# Mutations in a nanobody against a DUF493 domain-containing protein

The target is a DUF493 domain-containing protein from an unclassified Sulfurospirillum.

Target sequence: MAISQELKLDYPCRWQYKAIVESGVDVHSLVVAILDEREFSLRPSKNSAQGKYESHTITVLVHSDDDRKTIFETLKKEEKIKFVL

Starting nanobody, numbered sequentially: QVQLQESGGGLVQAGGSLRLSCAASGSIFRSNDMGWYRQAPGKEREFVAAISRDGIALYADSVKGRFTISRDNAKNTVYLQMNSLKPEDTAVYYCAVITAGYRGSPYWGQGTQVTVSS

The predicted pose of the binder on its target:
């Protein structure tokens, strides 16, 4: 299978996003603003970013494919979040 | 339709080097972050490295300092320079378009085999 575009998950489920920011950015405050009413956890990532960057893991309960993808795109749009996985 | 074409795999002695390439369609390449994943026999596919549209790189700890990801936007190509290769690096390496977060549903290439002999 050269290309796959579909992922099947049993919702709701906990999903992890990796957010890369410059060192010193208050990631917790950014994620609170983005996720507002949602409970989430935030922890340093084991994956290493180059140079002045930090990687953080955001774990959040997601309710559908659309919900999961919307959160990803919202994180990606945040100017202080330089890279999201 | 998204097409990803990996190349550059092969057999190499431990301590050696290989450079993997992945060509993608221009519209998909320029709009997306790109990555490399690998899968060894009997193991789950694992993250190796990713690079943002703006060139910010992220590496798995197991490859940090040995592998370098880069992108050439003019050629719509992402590279993985692999140095100081170990037998543990033996796997099929997949190029990916990162569209749905870590461990999401990225678009995958067909893969290229890397075999590191001792």
């Amino acid at each position: 299978m050269a290309i796959s575009q579909e992922l099947k998950l049993d919702y709701p489920c906990r999903w992890q996003y990796k957010a890369i920011v410059e060192s010193g950015v208050d990631v917790h405050s950014l994620v609170v603003a983005i996720l507002d009413e949602r409970e989430f956890s935030l922890r340093p990532s084991k994956n290493s970013a180059q140079g002045k960057y930090e990687s953080h893991t955001i774990t959040v309960l997601v309710h559908s494919d659309d919900d999961r993808k919307t959160i990803f795109e919202t994180l990606k749009k945040e100017e202080k979040i330089k890279f999201v996985l | 339709q998204v097409q990803l074409q990996e190349s550059g795999g092969g057999l190499v002695q431990a301590g050696g080097s290989l450079r993997l390439s992945c060509a993608a369609s221009g519209s998909i390449f320029r709009s997306n972050d790109m990555g490399w994943y690998r899968q060894a026999p009997g193991k789950e596919r694992e993250f190796v490295a990713a690079i943002s549209r703006d060139g910010i790189a992220l590496y798995a700890d197991s490859v940090k300092g040995r592998f370098t990801i880069s992108r050439d936007n003019a050629k719509n190509t992402v590279y993985l320079q692999m140095n100081s290769l170990k037998p543990e690096d033996t796997a099929v390496y997949y190029c990916a378009v990162i569209t749905a977060g870590y461990r999401g549903s990225p678009y995958w290439g067909q893969g290229t085999q890397v075999t590191v002999s001792s």

No experiment stands behind these structures or binding outcomes; all are computed predictions.

## I to W at position 98, S to A at position 105

Here's the takeaway for these CDR3 mutations: predicted binding holds steady, and the parent sequence stays. W98 rests against target L85 as isoleucine does, so its extra bulk seems to add little. Position 105 only grazes the target either way.

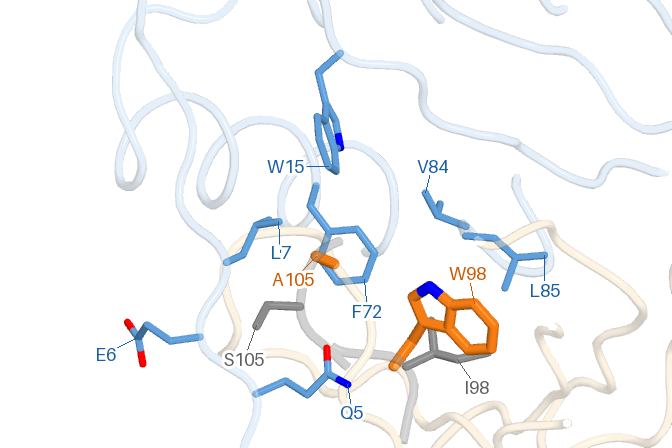
W98 and A105 near target L7, W15 and L85, with old side chains gray, new ones orange and target residues blue. Each close-up shows one of several predicted models, with close polar atoms joined by dashes; the discussion ignores those that don't recur across predictions.

## R to Q at position 103, P to L at position 106

Judged against the parent sequence, this CDR3 pair leaves predicted binding about level and is not kept. Q103 gives up arginine's packing on target W15, while position 106 remains peripheral. A new salt bridge from binder D33 to target K76 may compensate.

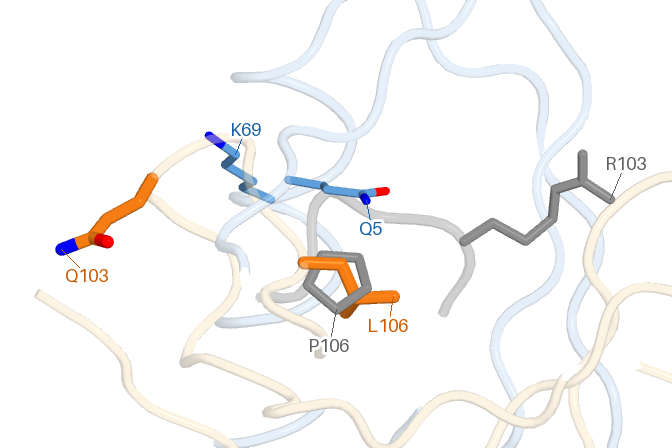
Q103 and L106 near target Q5 and K69, with the parent overlaid.

## R to K at position 53, L to M at position 58

Relative to the parent sequence, this CDR2 mutant is predicted to bind about the same and is set aside. Position 53 makes no lasting contact. M58 keeps target I20 and L85 but trades N47, S48 and A49 for K18 and F83, apparently an even exchange.

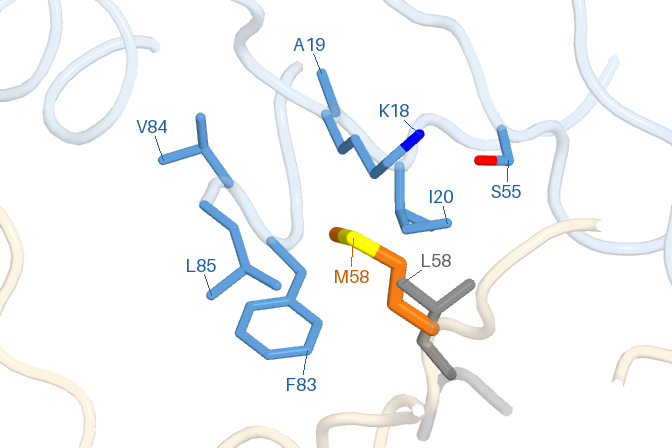
M58 among target K18, I20, F83 and L85.

## A to M at position 50, I to K at position 51

Predicted binding deteriorates sharply with these CDR2 mutations. The parent's small A50 sits against target F83 and L85, while I51 only brushes F83. Methionine may crowd that patch, but the mutant yields no reliable structure to check.

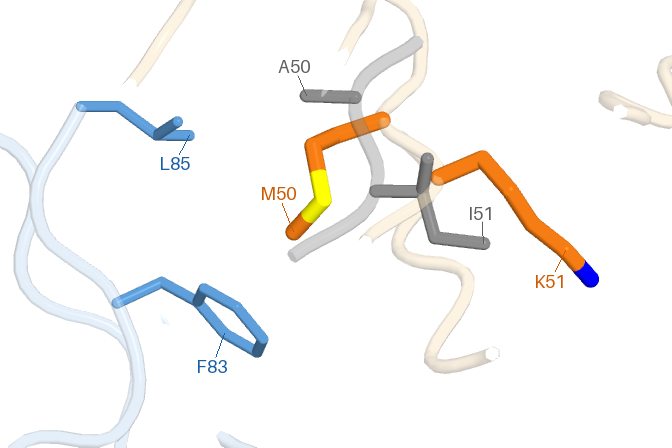
M50 and K51 beside target F83 and L85.

## L to R at position 58, P to F at position 106

Judged against the parent sequence, this pair confers greatly diminished predicted binding. The mutant cannot be placed with confidence. Arginine replaces a leucine lying against target I20 and L85, and nearby target K18 might repel it, though F106 could also be responsible.

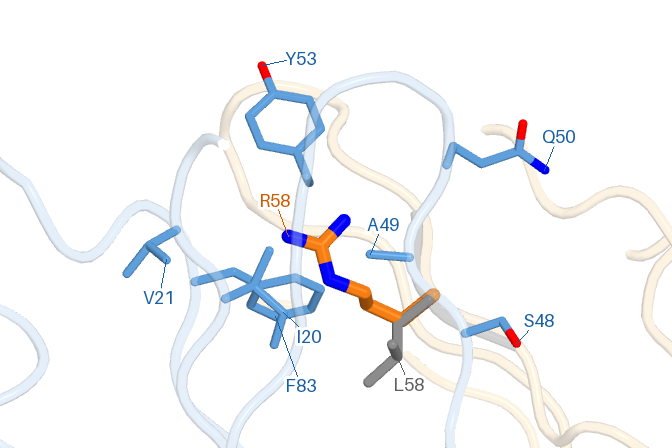
R58 laid onto the parent pose, near target I20, S48 and F83.

## T to S at position 99, Y to F at position 102

This CDR3 mutant is expected to bind much like the parent sequence, which stays. S99 still skims target F72. F102 moves to target K69, abandoning tyrosine's contacts with target K18 and L85, including a backbone hydrogen bond. The contacts don't explain why this costs so little.

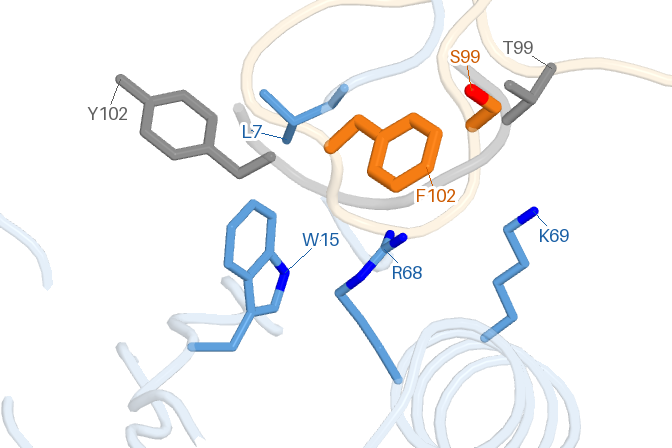
F102 and S99 with target W15, R68 and K69, the parent overlaid.

## A to R at position 50, A to W at position 100

The takeaway here is that predicted binding falls steeply. In the parent, A50 meets target F83 and L85, and the A100 backbone hydrogen-bonds to target R68. No dependable complex emerges, perhaps because one or both sites lack room for a large side chain.

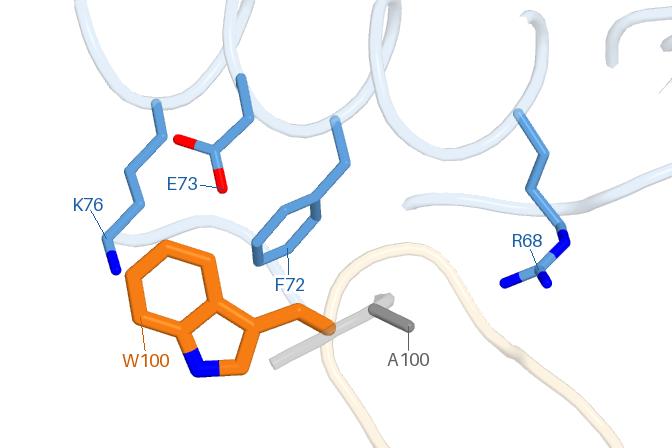
W100 near target R68, F72, E73 and K76.

## I to L at position 98, T to I at position 99

Against the parent sequence, these CDR3 mutations confer no clear change in predicted binding and are dropped. L98 loosens the contact with target L85, and I99 loses a faint one with target F72, suggesting some tolerance here.

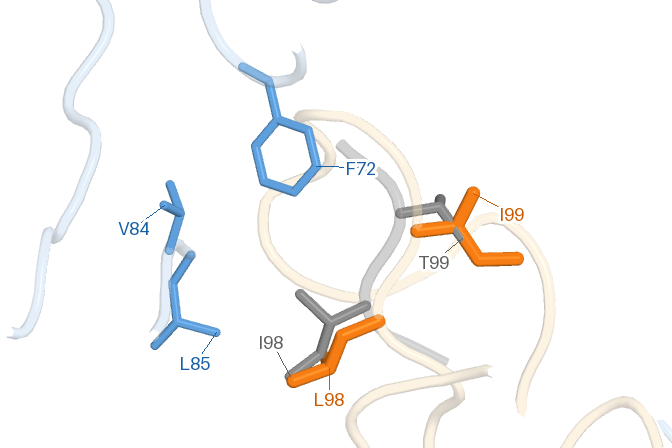
L98 and I99 near target F72, V84 and L85.

## T to G at position 99, P to D at position 106

This CDR3 mutant is predicted to bind better and becomes the parent sequence. The contacts offer little explanation: G99 still only grazes target F72, and D106 brushes target I3 and Q5 instead of S4. Adding glycine and removing proline may let the loop settle more comfortably.

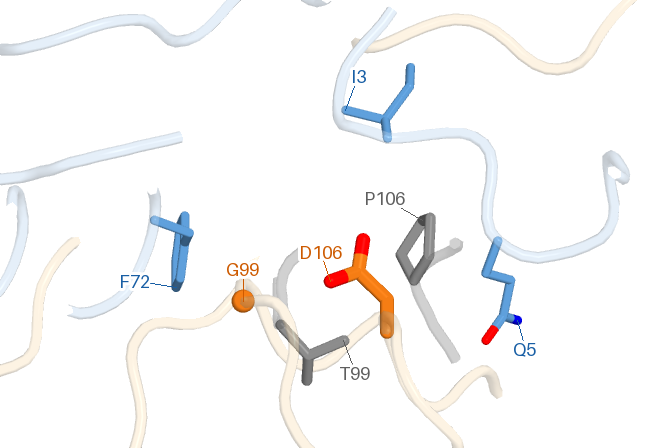
D106 and G99 with target I3, Q5 and F72.

## L to E at position 58, R to M at position 103

Here's the takeaway for this pair: predicted binding improves, and both mutations carry forward. Like leucine, E58 lies against target I20, but it also forms a salt bridge with target K18 and a hydrogen bond to S55. Glutamate seems to suit this partly hydrophobic, partly charged strand surface. M103 settles on target W15 and Q16, whereas R103 has no steady partner in this parent. Binder D33 also pairs with target K76. Either mutation could drive the gain.

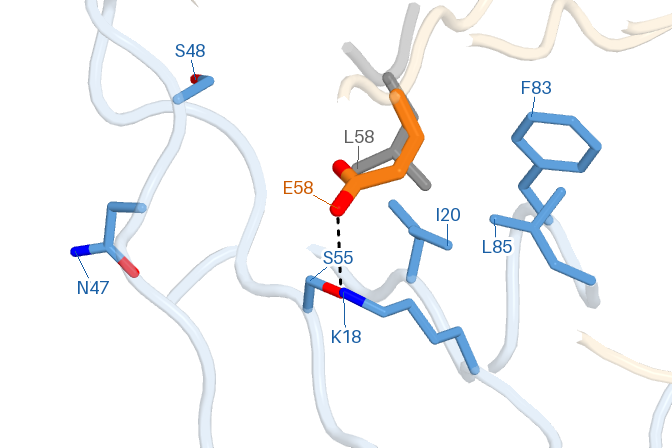
E58 among target K18, I20, S55 and L85.

## G to L at position 101, Y to Q at position 102

Judged against the new parent sequence, these CDR3 mutations diminish predicted binding. L101 reaches target W15, but the pose shifts. Q102 moves to the target helix at R68, K69 and F72, losing tyrosine's backbone hydrogen bonds with target Q16 and L85. Leaving those strands plausibly outweighs the new packing.

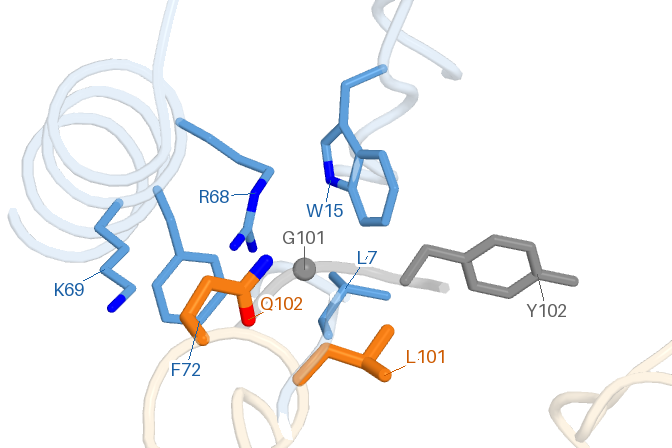
Q102 and L101 near target W15, R68, K69 and F72, with the parent overlaid.

## E to D at position 58, Y to P at position 102

Relative to the parent sequence, this mutant is expected to bind worse. The shorter D58 keeps the salt bridge to target K18 but loses I20 and S55. P102, which has no backbone NH to donate, leaves the target's strands for E6. Both losses may matter.

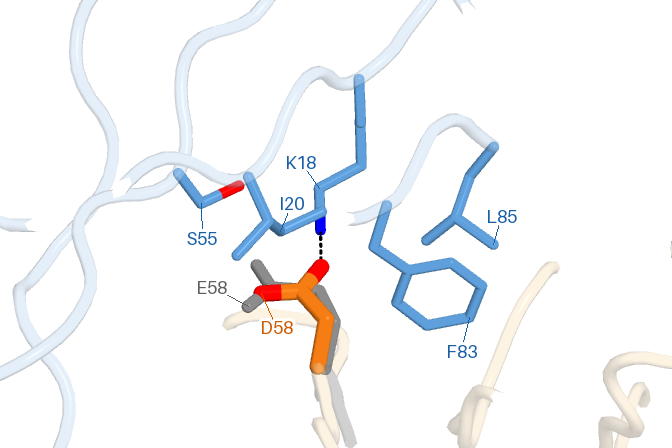
D58 with target K18, I20, S55 and L85.

## D to I at position 106, Y to F at position 107

Predicted binding deteriorates with this CDR3 pair. In the current parent, D106 forms salt bridges with target R68 and K69 and hydrogen-bonds to the target L7 backbone. Uncharged I106 loses these, which is the likelier cost, since F107 keeps target S4 and adds E6.

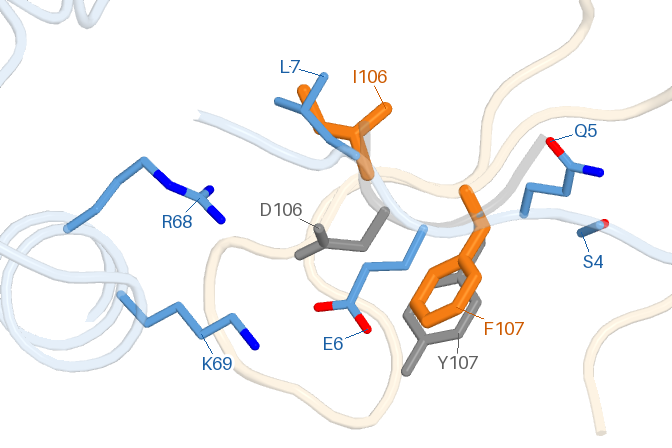
I106 and F107 near target S4, E6, R68 and K69.

## S to F at position 52, D to I at position 106

Compared with the parent sequence, this pair confers far weaker predicted binding, with no trustworthy pose. Besides removing the acid at 106, it enlarges a small CDR2 residue touching target F83. The steeper fall than in the previous mutant suggests that F52 fits poorly.

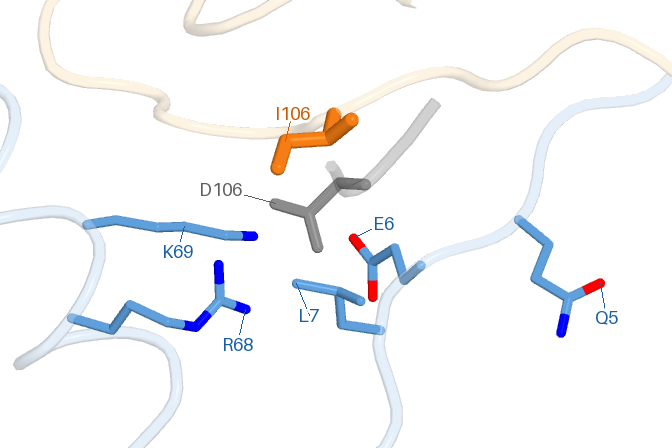
I106 laid onto the parent pose, near target L7, R68 and K69.

## A to L at position 50, G to W at position 101

This mutant is predicted to bind far worse than the parent sequence. Binder A50 abuts target F83, and G101 lies close to target W15, Y17 and F72. Bulk at either site could prevent seating, though the mutant's placement is too uncertain to tell.

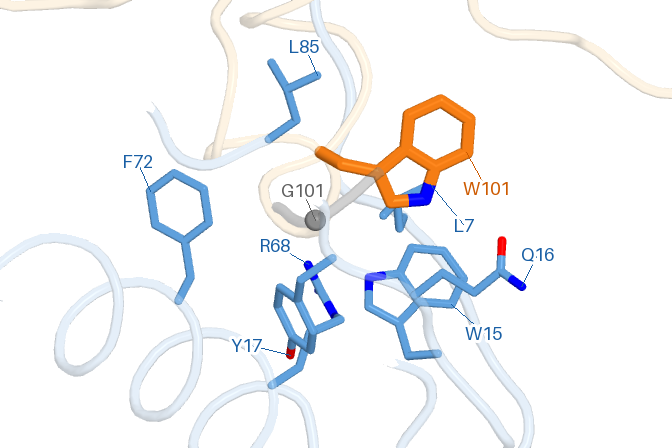
W101 laid onto the parent pose, among target W15, Y17 and F72.

## A to G at position 100, Y to I at position 102

The takeaway for these CDR3 mutations is that predicted binding improves greatly, and both are kept. G100 preserves the backbone hydrogen bonds to target W15 and R68. I102 retains tyrosine's packing against target Q16, Y17, K18 and L85 and its backbone bond to Q16, though not that to L85. Elsewhere, binder Q5 gains a hydrogen bond to target M1, while D106 loses its salt bridge to target R68.

These contacts don't account for so large a gain. Beta-branched isoleucine may favor strand pairing, and glycine may ease the loop's turn, but neither is tested alone.

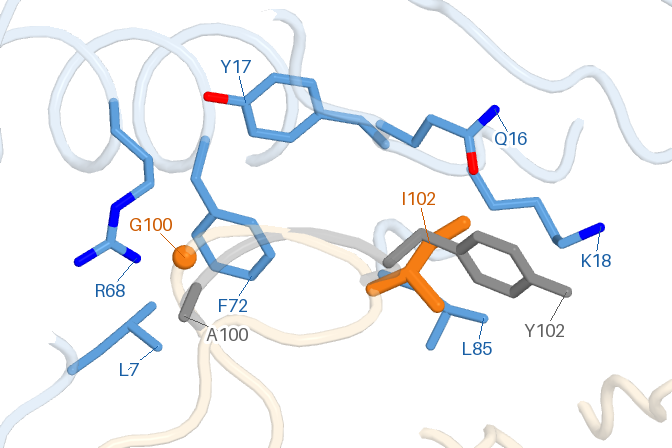
I102 and G100 with target Q16, Y17, K18, R68 and L85.

## A to I at position 50, G to A at position 99

Judged against the updated parent sequence, this pair sharply reduces predicted binding and gives no reliable complex. Isoleucine may overfill alanine's space against target F83 and L85, or A99 may restrict CDR3 near target F72.

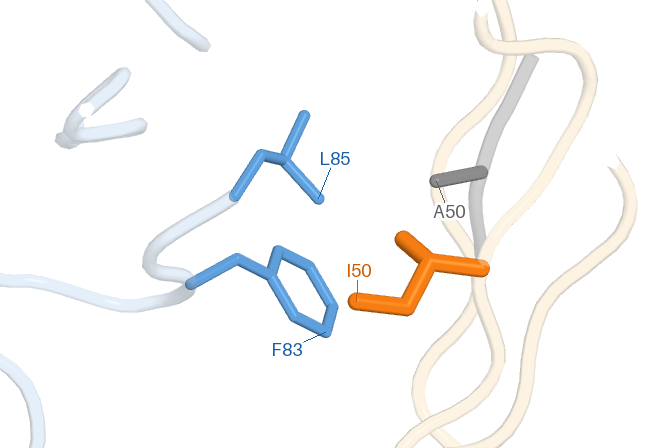
I50 beside target F83 and L85.

## A to P at position 50, G to P at position 99

Relative to the parent sequence, this mutant is expected to bind far worse. Its contacts cannot be assigned confidently. Proline could distort the binder strand facing target F83 and L85, or forbid a CDR3 shape that glycine allows.

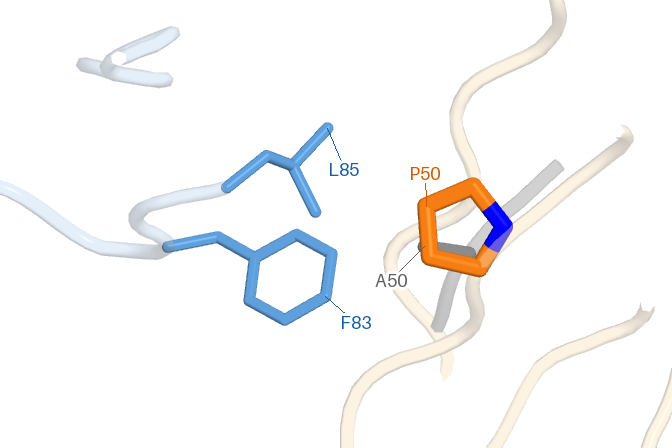
P50 beside target F83 and L85.

## The final design and what the target wants

The best predicted binder comes from A to G at position 100 with Y to I at position 102, and also inherits E58, G99, M103 and D106.

Final sequence: QVQLQESGGGLVQAGGSLRLSCAASGSIFRSNDMGWYRQAPGKEREFVAAISRDGIAEYADSVKGRFTISRDNAKNTVYLQMNSLKPEDTAVYYCAVIGGGIMGSDYWGQGTQVTVSS

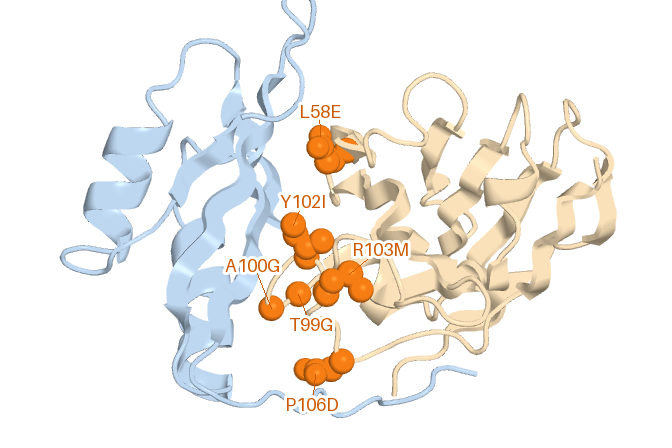
The final complex, with the target pale blue, the binder pale orange and mutated side chains as orange spheres.

The predictions favor covering target F83 and L85 with small residues at binder positions 50 and 52, flanked by hydrophobic F47, I56 and I98. They favor acids facing the target's lysines: D33 to K76, E58 to K18 and D106 to K69. In CDR3, they favor glycines at 99 to 101, a hydrophobic residue at 102 whose backbone pairs with target Q16, and methionine at 103 against target W15. Binder L4, D106 and W108 add backbone hydrogen bonds along the target's N-terminus.

They argue against replacing A50, bulk at 52, 100 or 101, arginine at 58, glutamine or proline at 102, and isoleucine in place of D106. Because every mutation comes paired with another, these single-position preferences remain inferences.